# Minibinder against a HicB-like antitoxin

The target is a HicB-like antitoxin domain-containing protein from a gammaproteobacterial toxin-antitoxin system.

Target sequence: MWFTLGVETPKDKDSSYGIVVPALCNDRYSCYSASDSSKEIAAHSAEAIESILEEMLADGFDVLGLEDQGALAYREDEAYRFCDVWLQIEIDVSRYSGKSQRVNISLPESLLAVIDRKVENSDLYRDRSHFLAIAARNELC

Starting binder sequence: QTESEQIREAIYEVLREEFGFTEEEIEEAKKKLEKMSKKKLKWFLKIAEIEYQNGNKNIKKLVRSFQ

Backbone model:
Amino acid sequence: MWFTLGVETPKDKDSSYGIVVPALCNDRYSCYSASDSSKEIAAHSAEAIESILEEMLADGFDVLGLEDQGALAYREDEAYRFCDVWLQIEIDVSRYSGKSQRVNISLPESLLAVIDRKVENSDLYRDRSHFLAIAARNELC
Amino acid sequence: QTESEQIREAIYEVLREEFGFTEEEIEEAKKKLEKMSKKKLKWFLKIAEIEYQNGNKNIKKLVRSFQ
Repeated sequence: MWFTLGVETPKDKDSSYGIVVPALCNDRYSCYSASDSSKEIAAHSAEAIESILEEMLADGFDVLGLEDQGALAYREDEAYRFCDVWLQIEIDVSRYSGKSQRVNISLPESLLAVIDRKVENSDLYRDRSHFLAIAARNELC
Repeated sequence: QTESEQIREAIYEVLREEFGFTEEEIEEAKKKLEKMSKKKLKWFLKIAEIEYQNGNKNIKKLVRSFQ
């Protein structure tokens, strides 16, 4: 997955490169880092991203559902006005996605009908299983 | 008292008073922050203030993810 990095370049010798990863910043998570040199921005960013992805996996967050909006969108967001350089980094997220396992469950017929109608009427849900995974993650928050 | 020590004490005060960190959580943060350069500490303090102003209540994950 490609992640956009917002970078604040140092204004003097006593400041570091400040790093934010907007795709990993929301009401539940934050992803920030810093580097003393420009050469280490990628390494520090990767370490920070992977640390948050591990927390997301442990919390049951849908890592495959993450979206990066791109530098053009983030640079216009007031929350990221402090950034003056925008970079991208590719991180392999496959180890944080969790594996699907087939299970058999029984639910009330009327509940299944409501679920199936909502899945049919919304592009947020791929199928019944995806709806149930989202609902379970929301309840576990 | 060094400038780094002053900045760290300011960070601990922000975490305690504005984010509601327990003393146990502060001690865990100290382990990470004591290894950071003055430059990184200044950046951390700035980000904590930005996150507080934006109402971000998950600042505890920031301390654990910061490199």

All structures were computed, and every effect on binding was judged from those models rather than measured.

## Trial 1: S37T

The binder swap S37T left predicted affinity about the same. It added a methyl group to a loop residue, but neither version could be placed reliably on the target, so there were no contacts to compare. The starting design remained the parent, meaning the best design so far and the basis for the next trial.

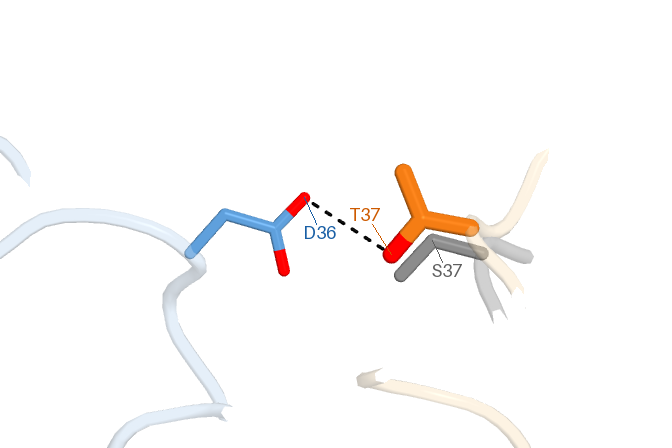
S37T near target D36, with the old side chain in gray, the new one in orange and target residues in blue. Only one of the repeated predictions is pictured each time, with dashes for its possible hydrogen bonds; the text goes by what most predictions agree on, which may be fewer bonds.

## Trial 2: R64Q + Q67H

R64Q + Q67H made no appreciable difference to predicted affinity. Removing a positive charge from binder helix 4 and putting histidine at the C-terminus left the binding mode just as uncertain. Neither swap was kept.

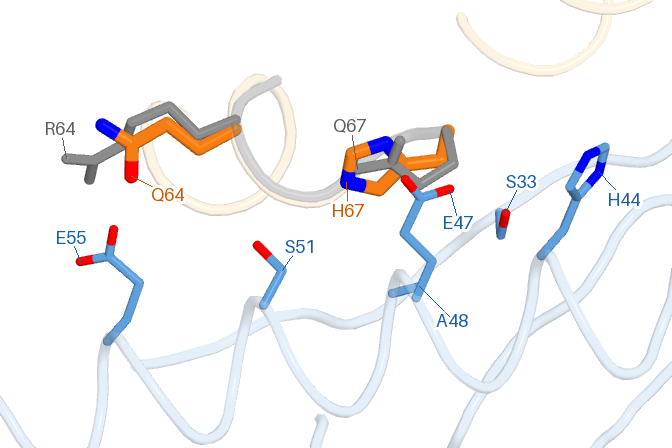
R64Q and Q67H with target S33, H44, E47, A48, S51 and E55.

## Trial 3: K40L

Predicted affinity increased with K40L, and this variant became the parent. Replacing a flexible, charged side chain in binder helix 3 with a hydrophobic one gave a credible complex for the first time. The leucine only grazed target A34, so its own contacts did little to explain the gain.

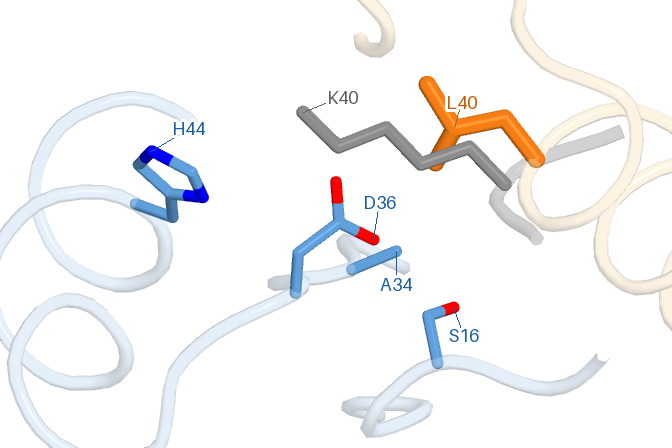
K40L with target S16, A34, D36 and H44.

## Trial 4: K38Y + K39Y + I47M

With K38Y + K39Y + I47M, predicted affinity decreased sharply, and the variant was dropped. All three sites lay in binder helix 3. K38 had formed a salt bridge with target D14, while K39 had hydrogen-bonded to the backbone of target K13 and lain along D14, S15 and S16. Binder I47 had rested on target Y32.

The variant had no dependable binding mode. Bulky, neutral tyrosines may have suited this acidic loop poorly, though the methionine could also have contributed.

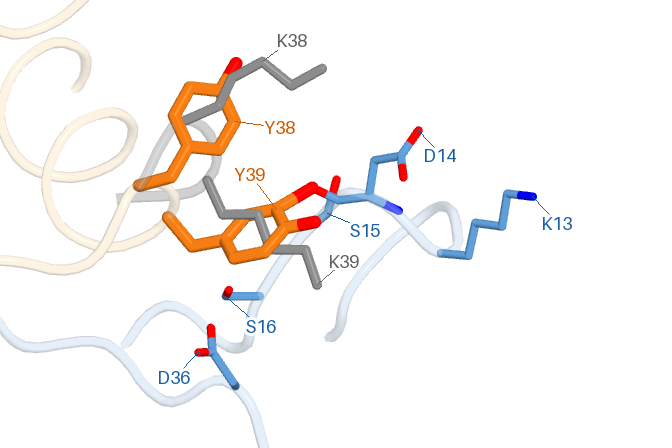
K38Y and K39Y beside target K13, D14, S15, S16 and D36.

## Trial 5: S37T

S37T, now on the parent carrying L40, decreased predicted affinity and was not kept. The binder's loop serine had made no consistent contact with the target, yet with threonine the placement became uncertain again. No lost side-chain contact accounted for this.

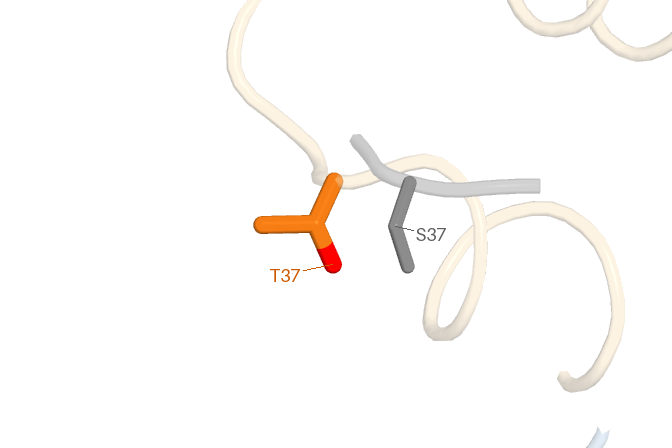
S37T, with no target residue near enough to be drawn.

## Trial 6: L40Q + I50M + L62V

L40Q + I50M + L62V increased predicted affinity and became the new parent. Binder Q40 settled against target A34 and D36, a partly polar site plausibly suited to an amide. In helix 3, M50 kept the isoleucine's contact with target F82, and in helix 4 the smaller V62 stayed on target Y32.

The binder also shifted. Its S37 gained a hydrogen bond to target D36, and its I47 reached target F82. Binder W43 left F82 and traded a hydrogen bond to the target S33 backbone for one to E8, while binder E51 lost its bond to target S30. No single swap could be credited.

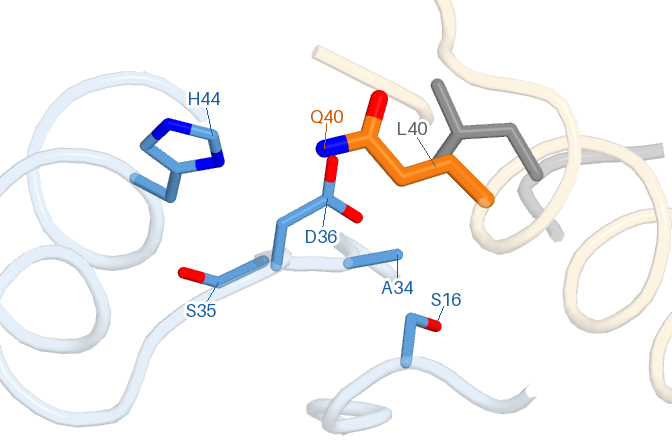
L40Q with target S16, A34, S35, D36 and H44.

## Trial 7: W43F

Predicted affinity held roughly steady with W43F, so the parent stayed. The tryptophan in binder helix 3 had hydrogen-bonded to target E8 and covered G18, I19, Y32 and S33. Phenylalanine, which has no ring NH to donate, lay against target G18, S33, A34 and F82. Either aromatic ring apparently served on this strand surface, and the bond to E8 seemed dispensable.

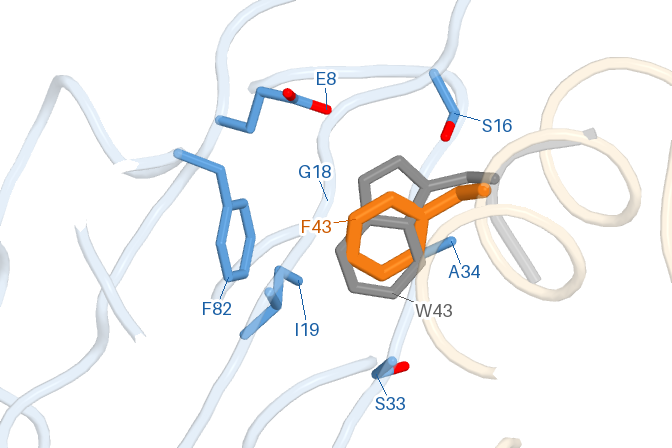
W43F with target E8, G18, I19, S33, A34 and F82.

## Trial 8: K39Q + Q40L + V62F

A large decrease in predicted affinity followed K39Q + Q40L + V62F, and all three were discarded. The swaps removed the binder lysine on the target's K13–S16 loop, took away the amide beside target A34 and D36, and put a bulky ring where valine had met target Y32. No reliable complex emerged. Leucine at 40 had worked earlier, so lost charge or crowding seemed likelier causes, though neither was tested alone.

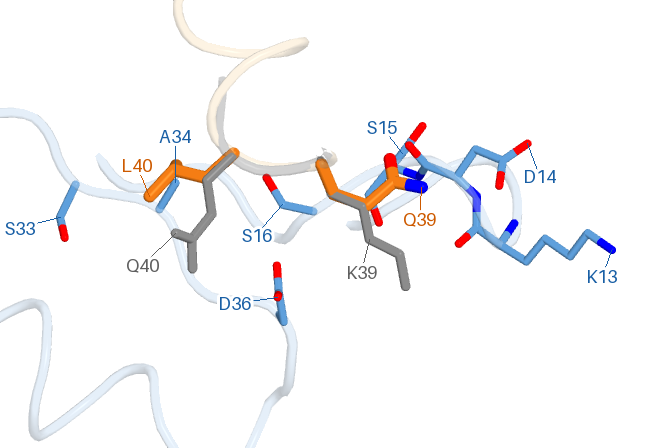
K39Q and Q40L, overlaid on the parent's pose, with target K13–S16, A34 and D36.

## Trial 9: I47Y + Q67L

I47Y + Q67L decreased predicted affinity, leaving the parent in place. Binder I47 had touched both target Y32 and F82. Tyrosine added a hydrogen bond to Y32 but no longer reached F82, and binder M50 lost F82 too.

At the C-terminus, binder Q67 had lain against target E47, A48 and S51, hydrogen-bonding to the serine. Leucine could not make that bond and found no lasting contact. Either set of losses could have outweighed the tyrosine's new bond.

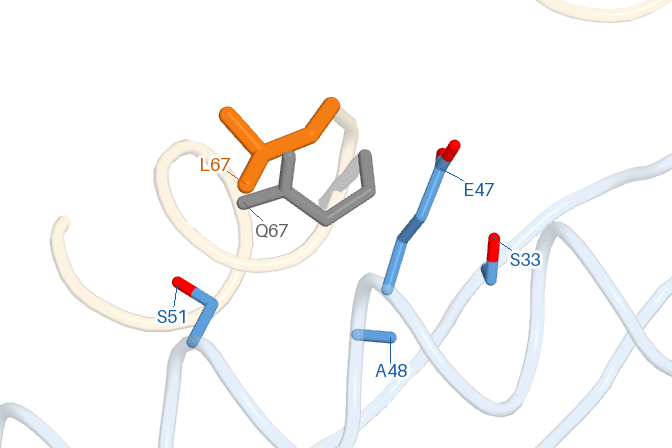
Q67L with target S33, E47, A48 and S51.

## Trial 10: I47E + Q67T

Predicted affinity decreased steeply with I47E + Q67T, which was set aside. The model could no longer position the binder with confidence. A carboxylate was probably a poor substitute for isoleucine against target Y32 and F82, and threonine may have been too short to reproduce the glutamine's bond to target S51.

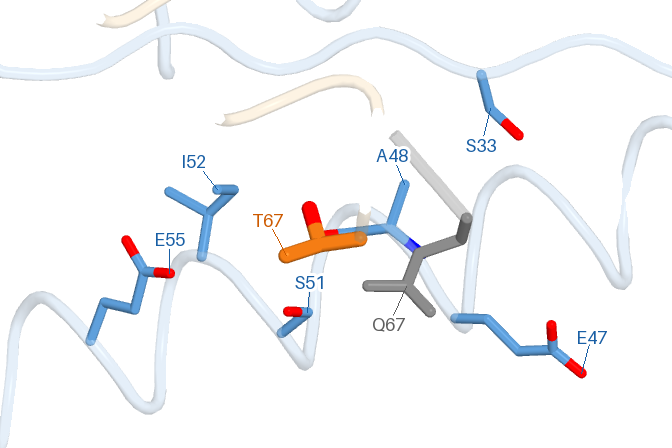
Q67T, overlaid on the parent's pose, with target S33, E47, A48, S51, I52 and E55.

## Trial 11: S37T + W43F + S65H

S37T + W43F + S65H brought an increase in predicted affinity, and all three were carried forward. Binder T37 kept the serine's hydrogen bond to target D36 and added packing against it. Binder F43 lay on target G18, S33 and F82, without the bond to E8.

In helix 4, binder S65 had sat by target S30 and C31, bonded to the Y32 backbone. Histidine instead faced a target helix, packing on S51, I52 and E55 and hydrogen-bonding to S51 and E55. Its polar ring appeared well matched to those partners. The other swaps had not helped alone, but S65H was never isolated, so the gain belonged to the combination.

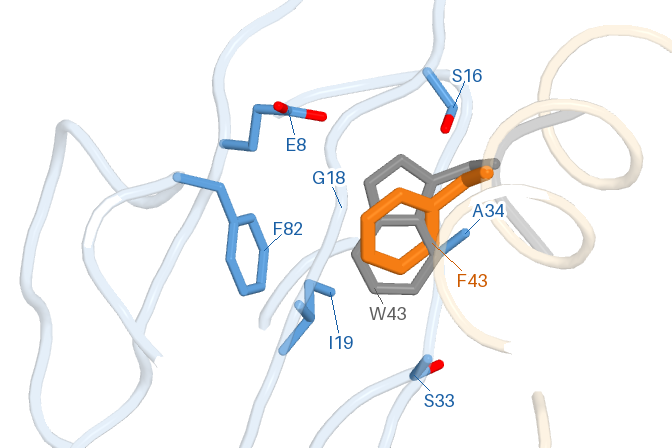
W43F with target E8, S16, G18, I19, S33, A34 and F82.

## Trial 12: K61E + F66I

K61E + F66I decreased predicted affinity and was not adopted. In helix 4, binder K61 had formed salt bridges with target E55 and D59. Glutamate still touched target Y29 but placed a negative charge near both acids. In the binder's tail, F66 had covered target Y32, S33 and A34, whereas isoleucine made no sustained contact. Charge repulsion and lost aromatic packing were both plausible causes.

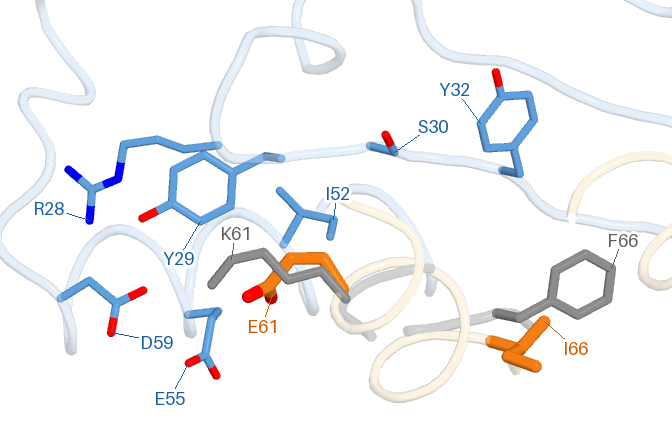
K61E and F66I with target R28, Y29, S30, Y32, I52, E55 and D59.

## Trial 13: N54E

N54E had little effect on predicted affinity, and the parent was retained. Neither side chain at this position in binder helix 3 consistently touched the target, which probably explained why the added charge was tolerated.

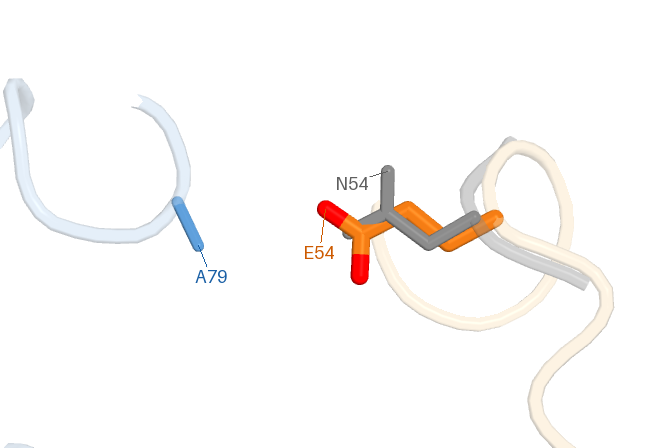
N54E near target A79.

## Trial 14: K30R + E51L

Predicted affinity increased with K30R + E51L, making this variant the parent. Binder position 30, in helix 2, had no regular target contact as either residue. In helix 3, binder E51 had hydrogen-bonded to target S30 and Y32. Leucine gave up those bonds and only brushed Y32, while neighbouring binder M50 gained packing on that ring. A less polar setting may have suited the tyrosine, but the contacts explained the gain only weakly, and the swaps were not separated.

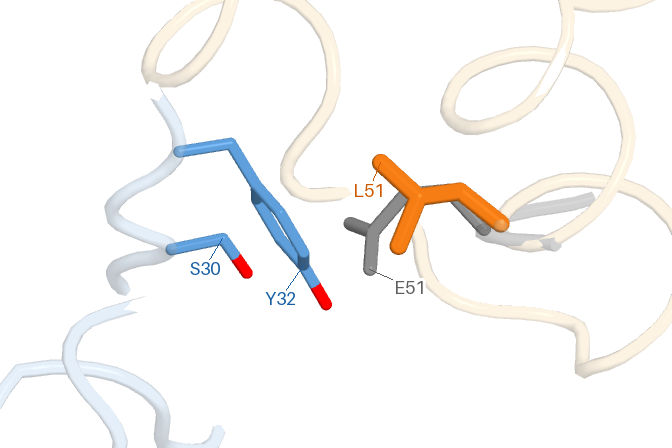
E51L with target S30 and Y32.

## Trial 15: K61N

K61N alone caused a large decrease in predicted affinity and was rejected. The binder lysine had packed on target Y29 and E55 and paired with the charges of E55 and D59. The shorter, neutral asparagine touched target Y29 and I52 and hydrogen-bonded to the S30 backbone, but the salt bridges were gone. Binder N58 also lost its bonds to target Y29 and S30.

This suggested that the acidic patch favored a long, positive side chain. Charge alone did not explain the size of the drop, since the variant carrying K61E had suffered less.

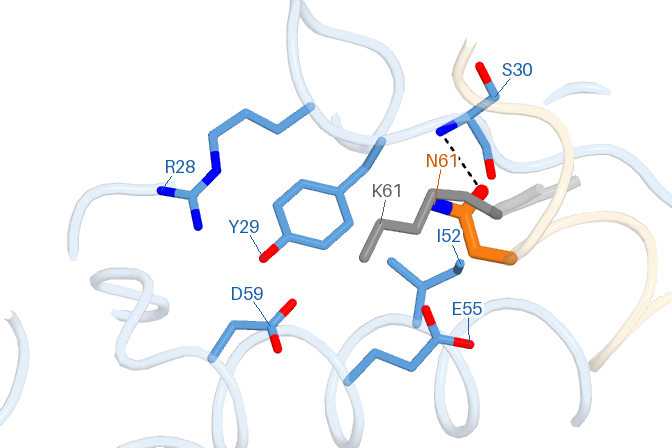
K61N with target R28, Y29, S30, I52, E55 and D59.

## Trial 16: K39H + Q40V + F43L

Under K39H + Q40V + F43L, predicted affinity decreased greatly, so the parent stood. Binder K39 had gripped the target's K13–S16 loop, Q40 had hydrogen-bonded to target D36, and F43 had covered target G18, S33, A34 and F82. The variant lacked a trustworthy binding mode. Losing a charge, an amide and an aromatic ring together probably undermined the hold of helix 3.

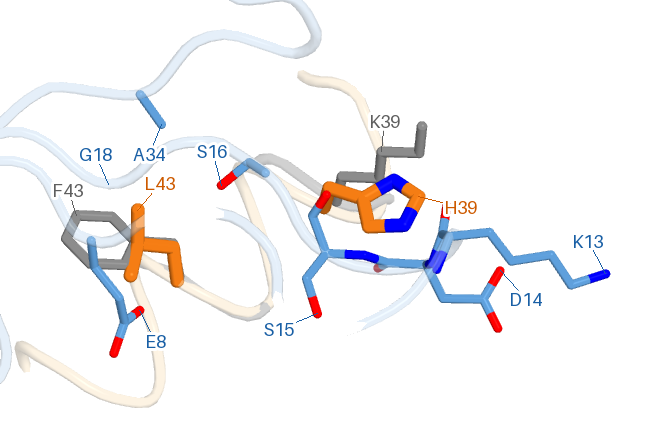
K39H and F43L, overlaid on the parent's pose, with target E8, K13–S16, G18 and A34.

## Trial 17: F44M + N54E + R64K

F44M + N54E + R64K left predicted affinity essentially unchanged and was not carried forward. Binder position 44, in helix 3, made no persistent target contact before or after, and binder E54 only skimmed target A79. In helix 4, K64 preserved the arginine's salt bridge with target E55, suggesting that either basic residue could serve.

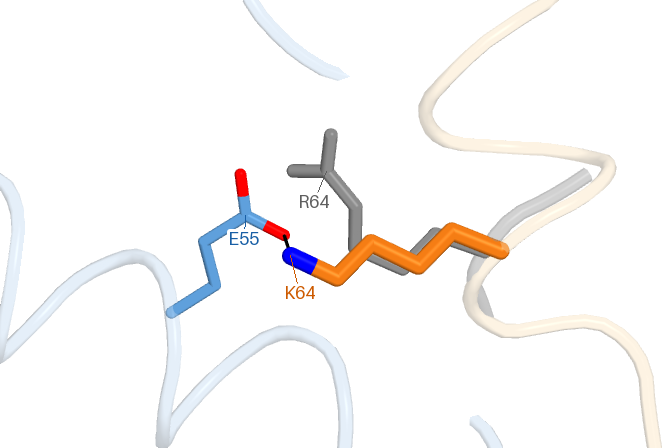
R64K with target E55.

## Trial 18: E13D + F44M

E13D + F44M decreased predicted affinity markedly and was discarded. Binder position 13, in helix 1, had no stable target contact as either acid, while M44 gained packing on target S33 and A34. Elsewhere, binder N58 lost its hydrogen bond to target S30, K61 its packing on target E55, and H65 its bond to E55.

The swapped residues' own contacts did not explain the drop. F44M had been tolerated in trial 17, and aspartate favors helices less than glutamate does, so an indirect effect on the fold was possible but unproven.

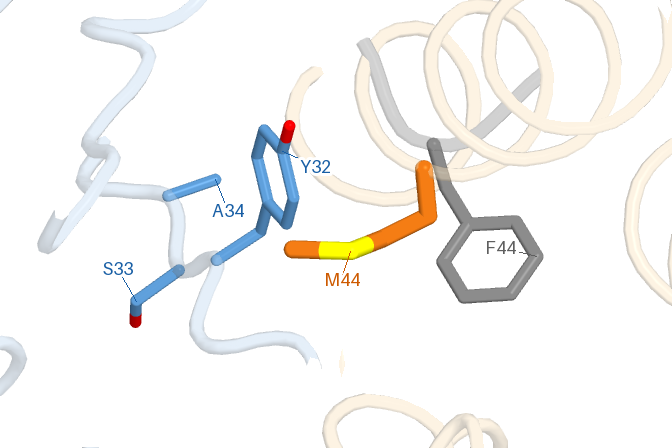
F44M with target Y32, S33 and A34.

## Trial 19: K39S + K42Y + K61S

Predicted affinity decreased with K39S + K42Y + K61S, and the parent was kept. Binder S39 still hydrogen-bonded to the target loop, at D14 and S16, but lost the lysine's contacts with K13 and D36. In helix 3, binder K42 had bonded to the target D14 backbone, whereas tyrosine found no regular partner. Binder S61 touched target Y29 and bonded to the S30 backbone but formed no salt bridges. The new hydrogen bonds apparently did not make up for the missing lysines.

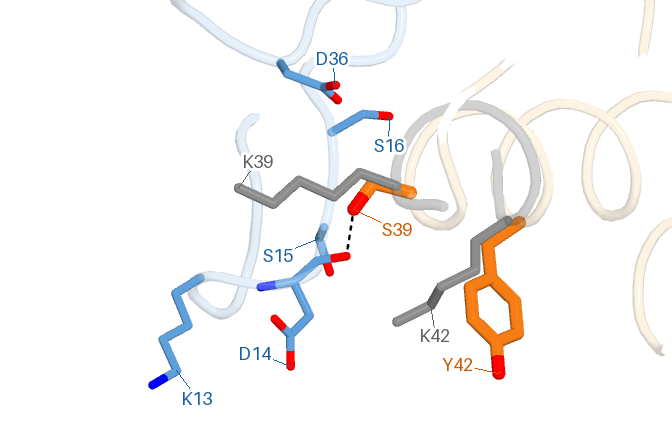
K39S and K42Y with target K13, D14, S15, S16 and D36.

## The best design

The design from trial 14 was best overall, with a confidently modelled interface and a large increase in predicted affinity over the start. It carried K30R + S37T + K40Q + W43F + I50M + E51L + L62V + S65H.

Final binder sequence: QTESEQIREAIYEVLREEFGFTEEEIEEARKKLEKMTKKQLKFFLKIAEMLYQNGNKNIKKVVRHFQ

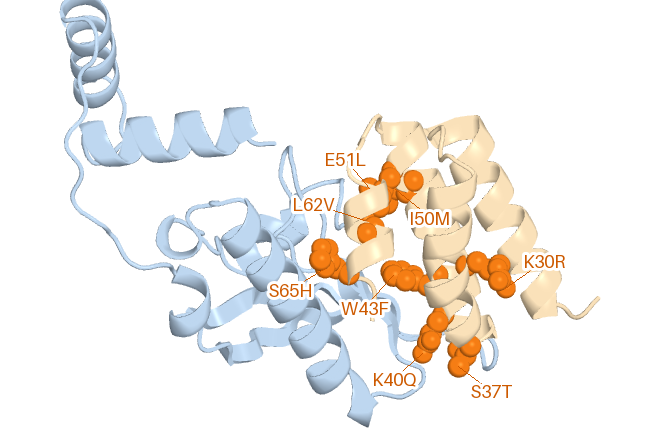
The final complex, with the target in pale blue, the binder in pale orange and side chains changed from the start as orange spheres.

## What the predictions favor

The models favored a binder with a hydrophobic centre and positive or polar flanks. In the centre, an aromatic residue at binder 43 covered target G18, S33, A34 and F82, while binder I47, M50, V62 and F66 gathered around target Y32.

On one flank, binder K39 and K42 held the backbone of the target's K13–S16 loop, the polar T37 and Q40 bonded to target D36, and K46 paired with target E8. On the other, binder K61 bridged target E55 and D59 and had the clearest support from a single swap. Beside it, the predictions favored a basic residue at binder 64 for target E55, histidine at 65 for target S51 and E55, and glutamine at 67 against target H44, E47 and A48. Binder N58 added hydrogen bonds to the target's N26–S30 loop.

The predictions argued most directly against losing the lysine at binder 61. Every variant that replaced binder K39, I47, F66 or Q67 in a well-placed parent also fared worse, as did those with leucine at 43 or phenylalanine at 62. Those swaps all came in combinations, so each is a weaker warning.